# A minibinder interface on coronamic acid synthetase

A leucine on one strand of the target lies where the first and third helices of the starting binder meet the protein. Around it is a largely hydrophobic surface, edged by loops and charged side chains. The target is coronamic acid synthetase from Pseudomonadota, possibly a single domain of it, and the binder is a three-helix protein of 72 residues. All structures and binding effects here are model predictions, not experimental findings.

Target sequence: MTEQVFRSIDHVAYATRDAARAAAFYEALGFEKIVDAQPIEAFGVHITKLRSPVGEIVELVEPFRDNSVVSRLLLDVEACLYHVAFRVDDMTLAGQALRAQGALTITEPMDIPYPATPAHRTMKASHMYHPSIGLFEITG

Starting binder: MLQEELEELLEEIKEELKEEIKEFFKESGFDGFQDDDPVDLIIDFALNFNGSKIVSSADRFVENLRENRRER

In silico complex, binder last:
Amino acid sequence: MTEQVFRSIDHVAYATRDAARAAAFYEALGFEKIVDAQPIEAFGVHITKLRSPVGEIVELVEPFRDNSVVSRLLLDVEACLYHVAFRVDDMTLAGQALRAQGALTITEPMDIPYPATPAHRTMKASHMYHPSIGLFEITG
Amino acid sequence: MLQEELEELLEEIKEELKEEIKEFFKESGFDGFQDDDPVDLIIDFALNFNGSKIVSSADRFVENLRENRRER
């Protein structure tokens, strides 16, 4: 790969049955809520994002329907680590590079309609799987 | 479609997808998932992505598998 396509870890995501309670836990640690229970219909979830004082993002993914993208993960637990998301400059090139490394694209890049605020903007997301990594996301 | 017919179609789709996902990773050198849990996670994500459009989601996912194979 002659050009770096990956910028950083954008966020760590948790699946949770109770995003409001989980968010309160992170706020007590000094995190600031930057996205508050945004419904994402395609995924069947509300997404809450919190940013640490140094800029690291935790994402809380709460189902609102029985067949959400996280419902299987939450069958027997109240919450669990879900995935890491990598921030990329070019979703197409990053996806191609990851597939060349043996990853599988589960969902094509899709615009996620986060509120436009000084703290956050609309971003694309694509979920992928690699047998040695598990589920992950690229976003940009 | 009657609920029972939809459930049967869903199970048929899942079984076909499971075998295709296993073959995709086997072709990439990953032979021997210890169980089906990883494959079931992938399938559930792909099919639940659109919720109410299960057949369309399955068709799109199969096309993604074909594209992934060509890009390797």
């Amino acid at each position: 790969m002659t050009e770096q396509v990956f910028r950083s870890i954008d966020h760590v995501a948790y699946a949770t049955r109770d995003a409001a309670r989980a968010a309160a836990f992170y706020e007590a640690l000094g995190f600031e809520k930057i996205v508050d229970a945004q419904p994402i219909e395609a995924f069947g979830v509300h997404i809450t994002k919190l940013r640490s004082p140094v800029g690291e993002i935790v994402e809380l993914v709460e189902p609102f329907r029985d067949n959400s993208v996280v419902s299987r993960l939450l069958l027997d637990v109240e919450a669990c680590l879900y995935h890491v998301a990598f921030r990329v400059d070019d979703m197409t090139l990053a996806g191609q590079a990851l597939r060349a490394q043996g990853a599988l694209t589960i969902t094509e890049p899709m615009d996620i309609p986060y509120p436009a605020t000084p703290a956050h903007r609309t971003m694309k997301a694509s979920h992928m799987y690699h047998p040695s990594i598990g589920l992950f996301e690229i976003t940009g | 479609m009657l609920q029972e017919e939809l459930e049967e179609l869903l199970e048929e789709i899942k079984e076909e997808l499971k075998e295709e996902i296993k073959e995709f990773f086997k072709e990439s050198g990953f032979d021997g998932f210890q169980d089906d849990d990883p494959v079931d996670l992938i399938i559930d994500f792909a099919l639940n992505f659109n919720g109410s459009k299960i057949v369309s989601s399955a068709d799109r996912f199969v096309e993604n598998l074909r594209e992934n194979r060509r890009e390797r």

Each design is compared with the parent sequence, meaning the best one so far. Mutations are always in the binder, and the target's residues are marked as such.

## The rim and its arginines

Design 1 combines Phe30 to Gln, Asp40 to Leu and Ala46 to Ser, for a predicted loss. In the parent sequence, loop residue Phe30 rests on target Pro131, while on helix 2 Asp40 forms a salt bridge with target Arg72 and Ala46 grazes target Ile106. The variant cannot be placed reliably. Giving up both a hydrophobic contact and a charge pair may explain this, and the mutations are dropped.

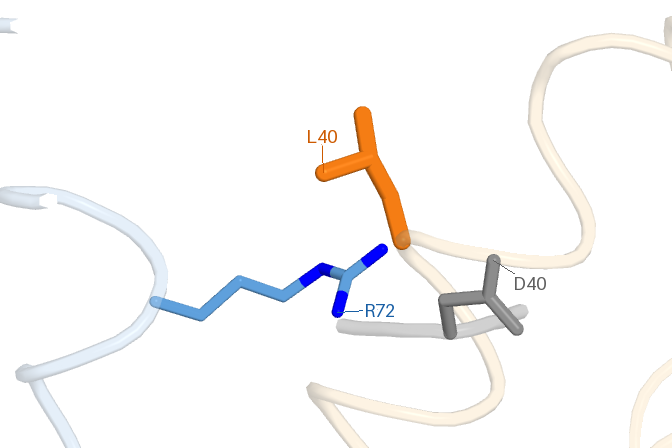
Asp40 to Leu beside target Arg72, with the variant laid onto the parent's pose; old side chains are gray, new ones orange and target residues blue. These views use one predicted model apiece and draw its polar contacts as dashes; the description keeps to bonds found in a majority of the models.

Phe61 to Leu and Asn68 to Gln on helix 3, with Arg72 to Gln at the binder's tail, give design 2 a predicted gain. Leu61 only brushes target Ile106, where Phe61 packed against it and target Leu104. Gln68 keeps the hydrogen bond to the backbone of target Thr105 and now also packs on that residue in place of Leu104. Binder position 72 stays marginal, although removing its positive charge near target Arg99 could help. No one mutation can be credited, and all three enter the parent sequence.

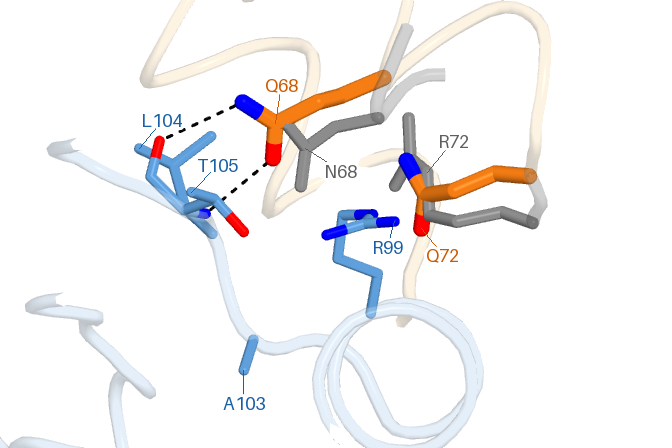
Asn68 to Gln and binder Arg72 to Gln, with target Arg99, Ala103, Leu104 and Thr105.

A large predicted loss follows from Leu41 to Lys and Gly51 to His in design 3, and the parent sequence stands. Leu41, on helix 2, packs against target Arg72 and Leu73, and Gly51, in the following loop, lies near target Ala42 and Arg65. No dependable pose emerges. Lysine plausibly suits neither a leucine nor an arginine as a neighbour, and histidine may crowd the loop.

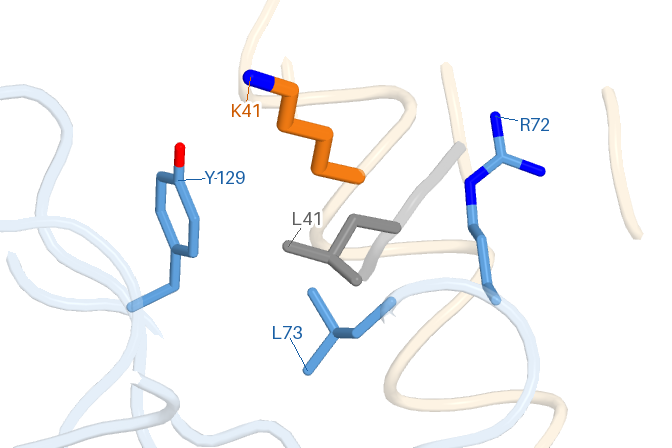
Leu41 to Lys laid onto the parent's pose, with target Arg72, Leu73 and Tyr129.

## Polar contacts along helices 2 and 3

Design 4 carries Phe24 to Tyr, Asn48 to Tyr and Phe49 to Ser, and predicted binding is essentially unchanged. On helix 1, Tyr24 keeps its packing on target Ala103 and Leu104 and adds a hydrogen bond to the Ala103 backbone. On helix 2, Tyr48 loses the asparagine's hydrogen bonds to the backbone of target Asn67 and Ser68. Ser49 retains target Phe43 but releases target Ala42, Thr107 and Met110, while binder Gly51 gains a backbone hydrogen bond to Ala42. These effects may cancel, and none of the mutations is kept.

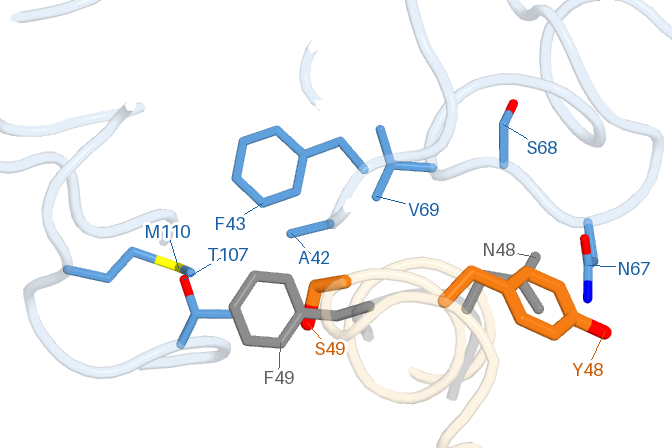
Asn48 to Tyr and Phe49 to Ser among target Ala42, Phe43, Asn67, Ser68, Val69, Thr107 and Met110.

With Asp44 to Asn, Arg60 to Glu and Glu71 to Ala, design 5 shows a predicted loss and is set aside. Asp44, on helix 2, lies against target Arg72. On helix 3, Arg60 and Glu71 form salt bridges with target Glu108 and Arg99 respectively. The variant's pose is uncertain, probably because charge complementarity suffers throughout: two acids disappear from beside arginines, and a new one faces a glutamate.

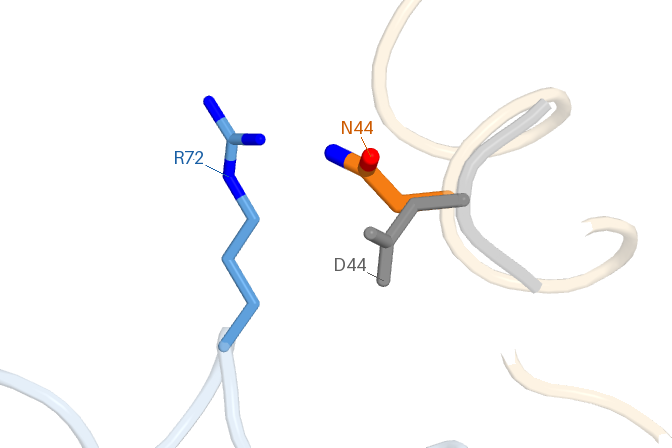
Asp44 to Asn next to target Arg72.

Ile21 to Val and Arg60 to His make up design 6, a large predicted loss that leaves the parent sequence in place. Ile21, on helix 1, packs on target Leu104, which the shorter valine may struggle to reach. Histidine is mostly uncharged and is a poor substitute in the salt bridge to target Glu108. Without a trustworthy pose, both explanations remain tentative.

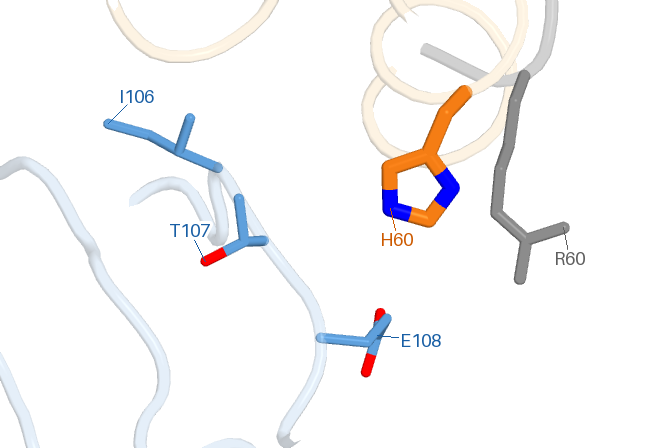
Arg60 to His near target Ile106, Thr107 and Glu108.

## The hydrophobic pocket and its surroundings

Design 7 changes consecutive residues of helix 2, Asp44 to Glu, Phe45 to Gly and Ala46 to Pro, and the result is a predicted loss. Glu44 still lies against target Arg72. Phe45 fills a pocket lined by target Val69, Tyr82, Ile106, Thr107, His127 and Leu135, whereas glycine only skims Val69. Pro46 takes over part of that surface, which may soften the damage, but binder Phe24 and Phe33 lose their packing elsewhere. Glycine and proline also tend to destabilize helices. The design is discarded.

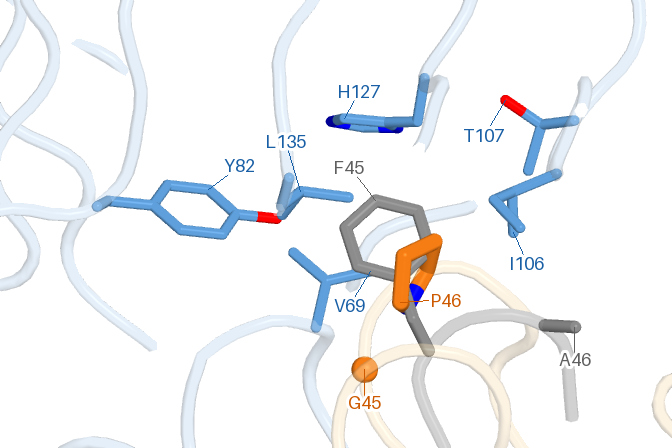
Phe45 to Gly and Ala46 to Pro, with target Val69, Tyr82, Ile106, Thr107, His127 and Leu135.

For Phe25 to Val, Asn50 to Tyr and Gln68 to Tyr, design 8 returns a large predicted loss and goes no further. Phe25, on helix 1, spans target Leu104, Tyr129 and Pro131. Loop residue Asn50 makes a backbone hydrogen bond with target Ala42, and Gln68 bonds to the backbone of target Thr105. The model finds no convincing complex, perhaps because valine covers too little surface and the tyrosines are too bulky.

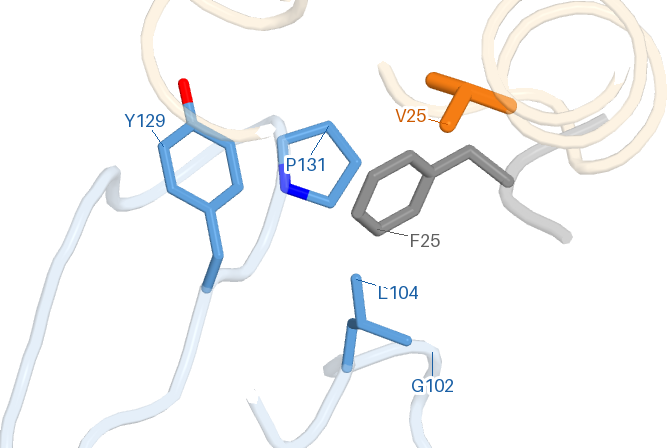
Phe25 to Val laid onto the parent's pose, with target Gly102, Leu104, Tyr129 and Pro131.

Design 9 has one mutation, Ala46 to His, and it brings a large predicted loss. The alanine makes only light contact with target Ile106, yet replacing it leaves the binder without a reliable pose. The likely reading is that this part of helix 2 has little room for a bulky polar ring. Alanine stays.

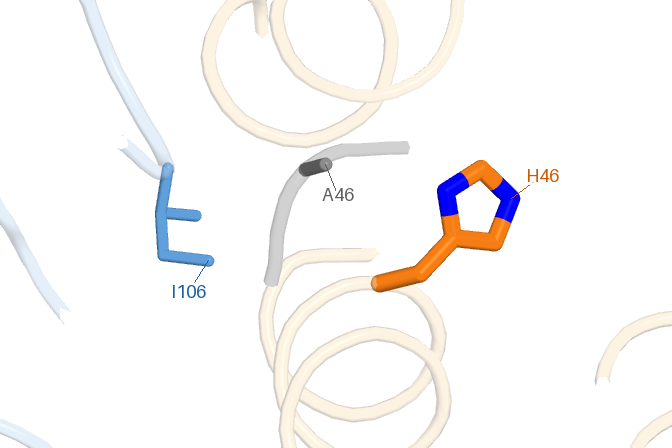
Ala46 to His beside target Ile106.

Phe25 to Leu and Asn48 to Val produce a large predicted loss in design 10, and neither is retained. The binder's placement is again doubtful. Leucine lacks the broad ring that covers target Leu104, Tyr129 and Pro131. Valine cannot make the asparagine's side-chain hydrogen bonds to the target loop at Asn67 and Ser68, but design 4 tolerates their absence, so Leu25 or valine's poor fit in a helix seems a likelier cause.

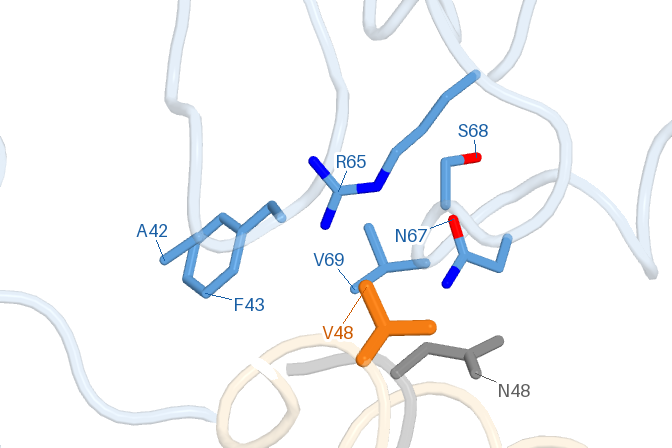
Asn48 to Val, with target Ala42, Phe43, Arg65, Asn67, Ser68 and Val69.

## Aromatic side chains across the interface

In design 11, Leu41 to Phe and Leu61 to Phe yield a predicted gain. Phe41 keeps target Leu73 and trades target Arg72 for target Tyr129 and Leu135, while binder Phe25 loses its contact with Tyr129. Phe61, the starting residue restored, packs properly on target Ile106. Fuller hydrophobic coverage probably explains the gain, though the contribution of each ring is unknown. This becomes the parent sequence.

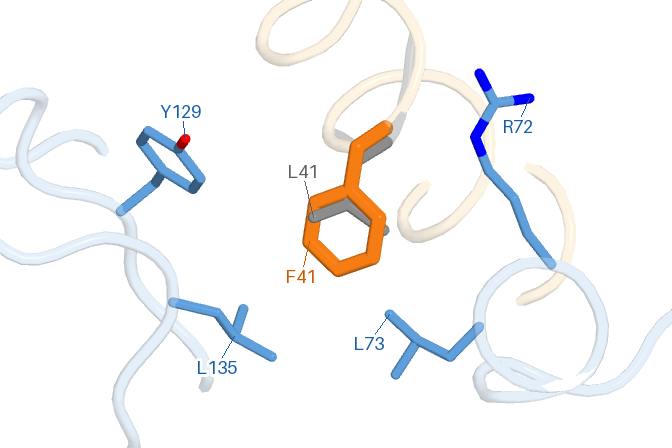
Leu41 to Phe among target Arg72, Leu73, Tyr129 and Leu135.

Design 12 pairs Phe24 to Leu with Phe30 to Leu, at a large predicted loss. The parent's rings lie on target Ala103 and Leu104 and on target Pro131 respectively, and the variant has no well-defined pose. Flat aromatic faces may cover this patch better than branched side chains do, so both phenylalanines remain.

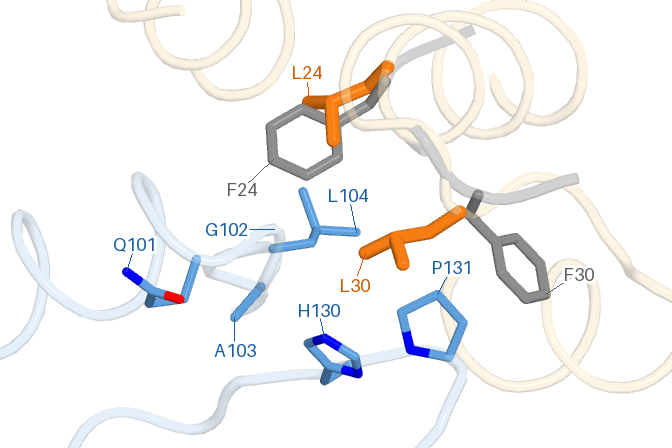
Phe24 to Leu and Phe30 to Leu, with target Gln101 through Leu104, His130 and Pro131.

Phe49 to Ser, alone in design 13, gives a large predicted gain and joins the parent sequence. The serine touches only target Phe43, giving up target Ala42, Thr107 and Met110. Meanwhile binder Gly51 forms a backbone hydrogen bond with Ala42, and binder Asn48 gains packing on target Val69 while losing its bond to target Ser68. The smaller side chain may let the end of helix 2 and its loop settle against the target. The same mutation accompanies no net change in design 4, so its benefit appears to depend on the surrounding sequence.

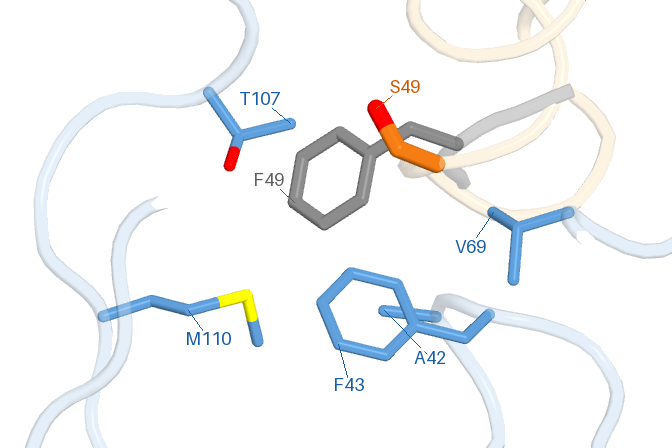
Phe49 to Ser, with target Ala42, Phe43, Val69, Thr107 and Met110.

Design 14 applies Phe24 to Tyr, Pro38 to Ala and Asn48 to Tyr, with no appreciable change in predicted binding. Tyr24 again bonds to the backbone of target Ala103. Ala38, on helix 2, packs on target Tyr129, which the proline hardly reached, but binder Phe33 and Phe41 lose that partner. Tyr48 exchanges target Val69 for target Ser68. The contacts seem to be redistributed without net benefit, and the parent sequence is unchanged.

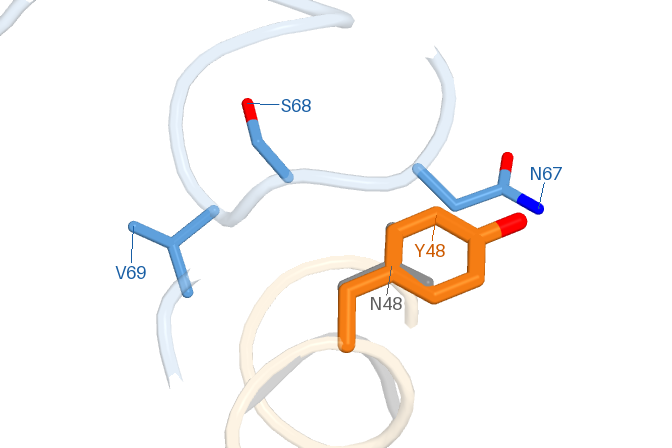
Asn48 to Tyr beside target Asn67, Ser68 and Val69.

## Helix 2 and the loop that follows

Asn48 to Tyr and Asn50 to Tyr together cause a large predicted loss in design 15, which is not carried forward. Tyr48 sits as it does in design 14. Tyr50 keeps the backbone bond to target Ala42 and adds packing on target Thr107 and Met110. On helix 3, however, Asn64 loses its hydrogen bond to target Glu108 and Leu65 leaves target Leu104. Since Tyr48 appears in two neutral designs, suspicion falls on Tyr50, which occupies surface that Phe49 once covered.

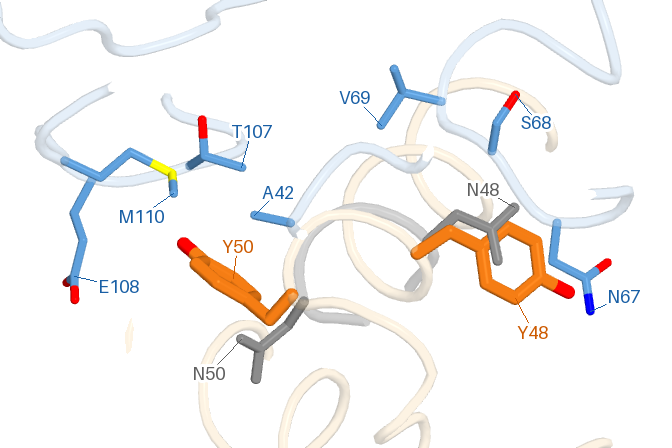
Asn48 to Tyr and Asn50 to Tyr, with target Ala42, Asn67 through Val69, Thr107, Glu108 and Met110.

Design 16, with Phe45 to Val and Ala46 to His, registers a large predicted loss and is dropped. Valine reaches only target Ile106 and His127 within the pocket. His46 hydrogen bonds to the Ile106 backbone, but the binder shifts, and Gly51 loses its bond to target Ala42. An underfilled pocket and crowding at position 46 probably both contribute.

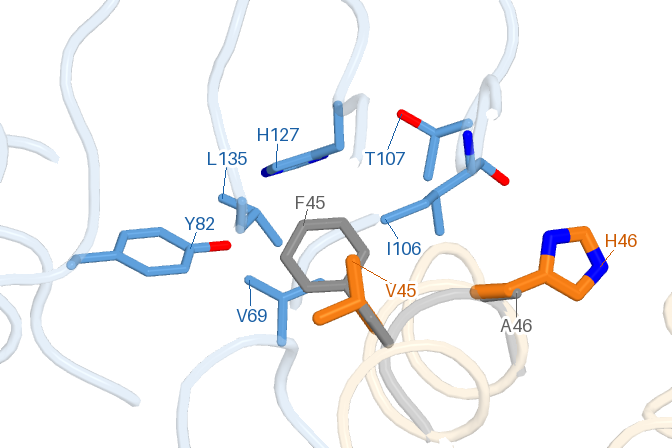
Phe45 to Val and Ala46 to His, with target Val69, Tyr82, Ile106, Thr107, His127 and Leu135.

A large predicted loss accompanies Phe41 to Leu and Phe45 to Tyr in design 17, so neither is adopted. No credible pose is obtained. Leu41 likely gives up the ring's reach to target Tyr129 and Leu135, but earlier parents dock with leucine there. That points toward Tyr45, whose hydroxyl may not fit the mostly nonpolar pocket.

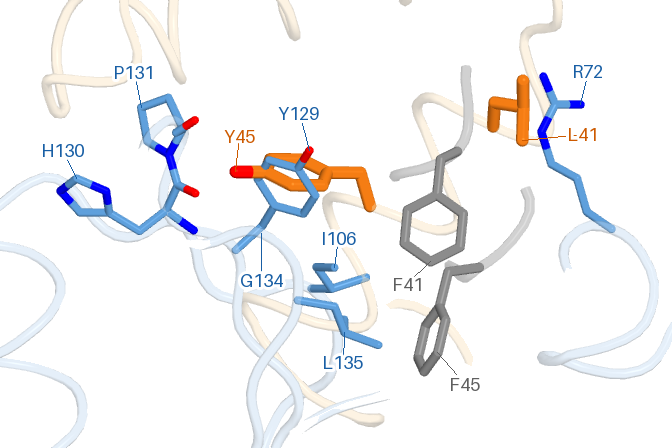
Phe45 to Tyr and Phe41 to Leu laid onto the parent's pose, with target Arg72, Ile106, Tyr129 through Pro131, Gly134 and Leu135.

Gly51 to Asn and Phe61 to Lys leave design 18 with a large predicted loss, and the parent sequence holds. Asn51 abandons target Ala42, instead bonding to target Glu108 and packing on target Met110. Lys61 finds no stable partner in place of target Ile106, and its helix 3 neighbours lose contacts with target Arg99, Leu104 and Glu108. The new loop contacts apparently cannot make up for a loosened helix.

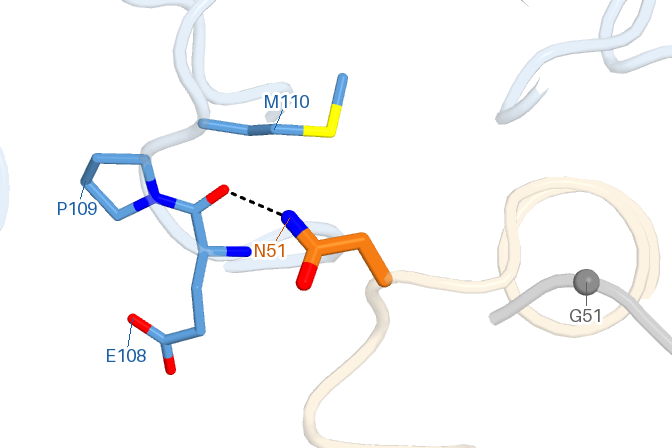
Gly51 to Asn with target Glu108, Pro109 and Met110, the parent binder laid onto the new pose.

## The resulting interface

Design 13 is the best overall, with a large predicted gain over the start and a confidently modelled interface. It differs from the starting binder by Leu41 to Phe, Phe49 to Ser, Asn68 to Gln and Arg72 to Gln.

Final binder: MLQEELEELLEEIKEELKEEIKEFFKESGFDGFQDDDPVDFIIDFALNSNGSKIVSSADRFVENLREQRREQ

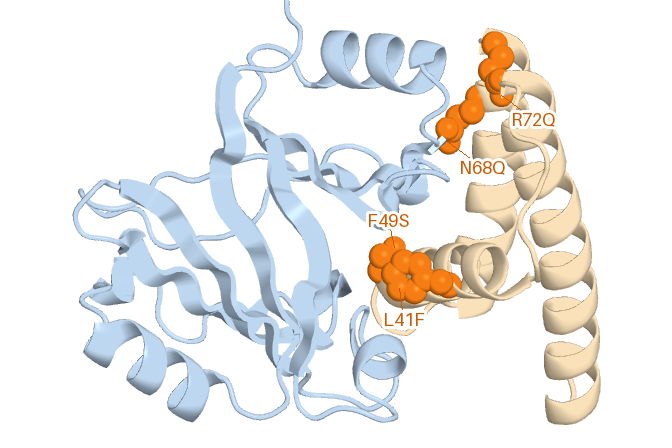
The whole final complex, with the target pale blue, the binder pale orange and side chains that differ from the start as orange spheres.

The predictions favor a hydrophobic centre built on helix 2, with Phe45 in the pocket around target Tyr82 and His127 and Phe41 across target Leu73, Tyr129 and Leu135. They also favor aromatic rings at binder positions 24, 25 and 30 over the patch from target Ala103 to Pro131, and a hydrophobic residue at 61 against target Ile106. At the rim, they support keeping binder Asp44 near target Arg72, Glu71 near target Arg99, Arg60 near target Glu108 and Gln68 on the backbone of target Thr105. Most of these preferences are inferred from mutations made in groups.

The two single mutations both favor small side chains: alanine over histidine at binder position 46, and serine over phenylalanine at 49. Asn50 and Gly51 then lay the binder's backbone against target Ala42. The predictions argue against adding bulk to that loop, placing lysine at 41 or 61, or shrinking or hydroxylating Phe45, and extra contacts at one spot are no sign of a predicted gain when other parts of the binder pull away.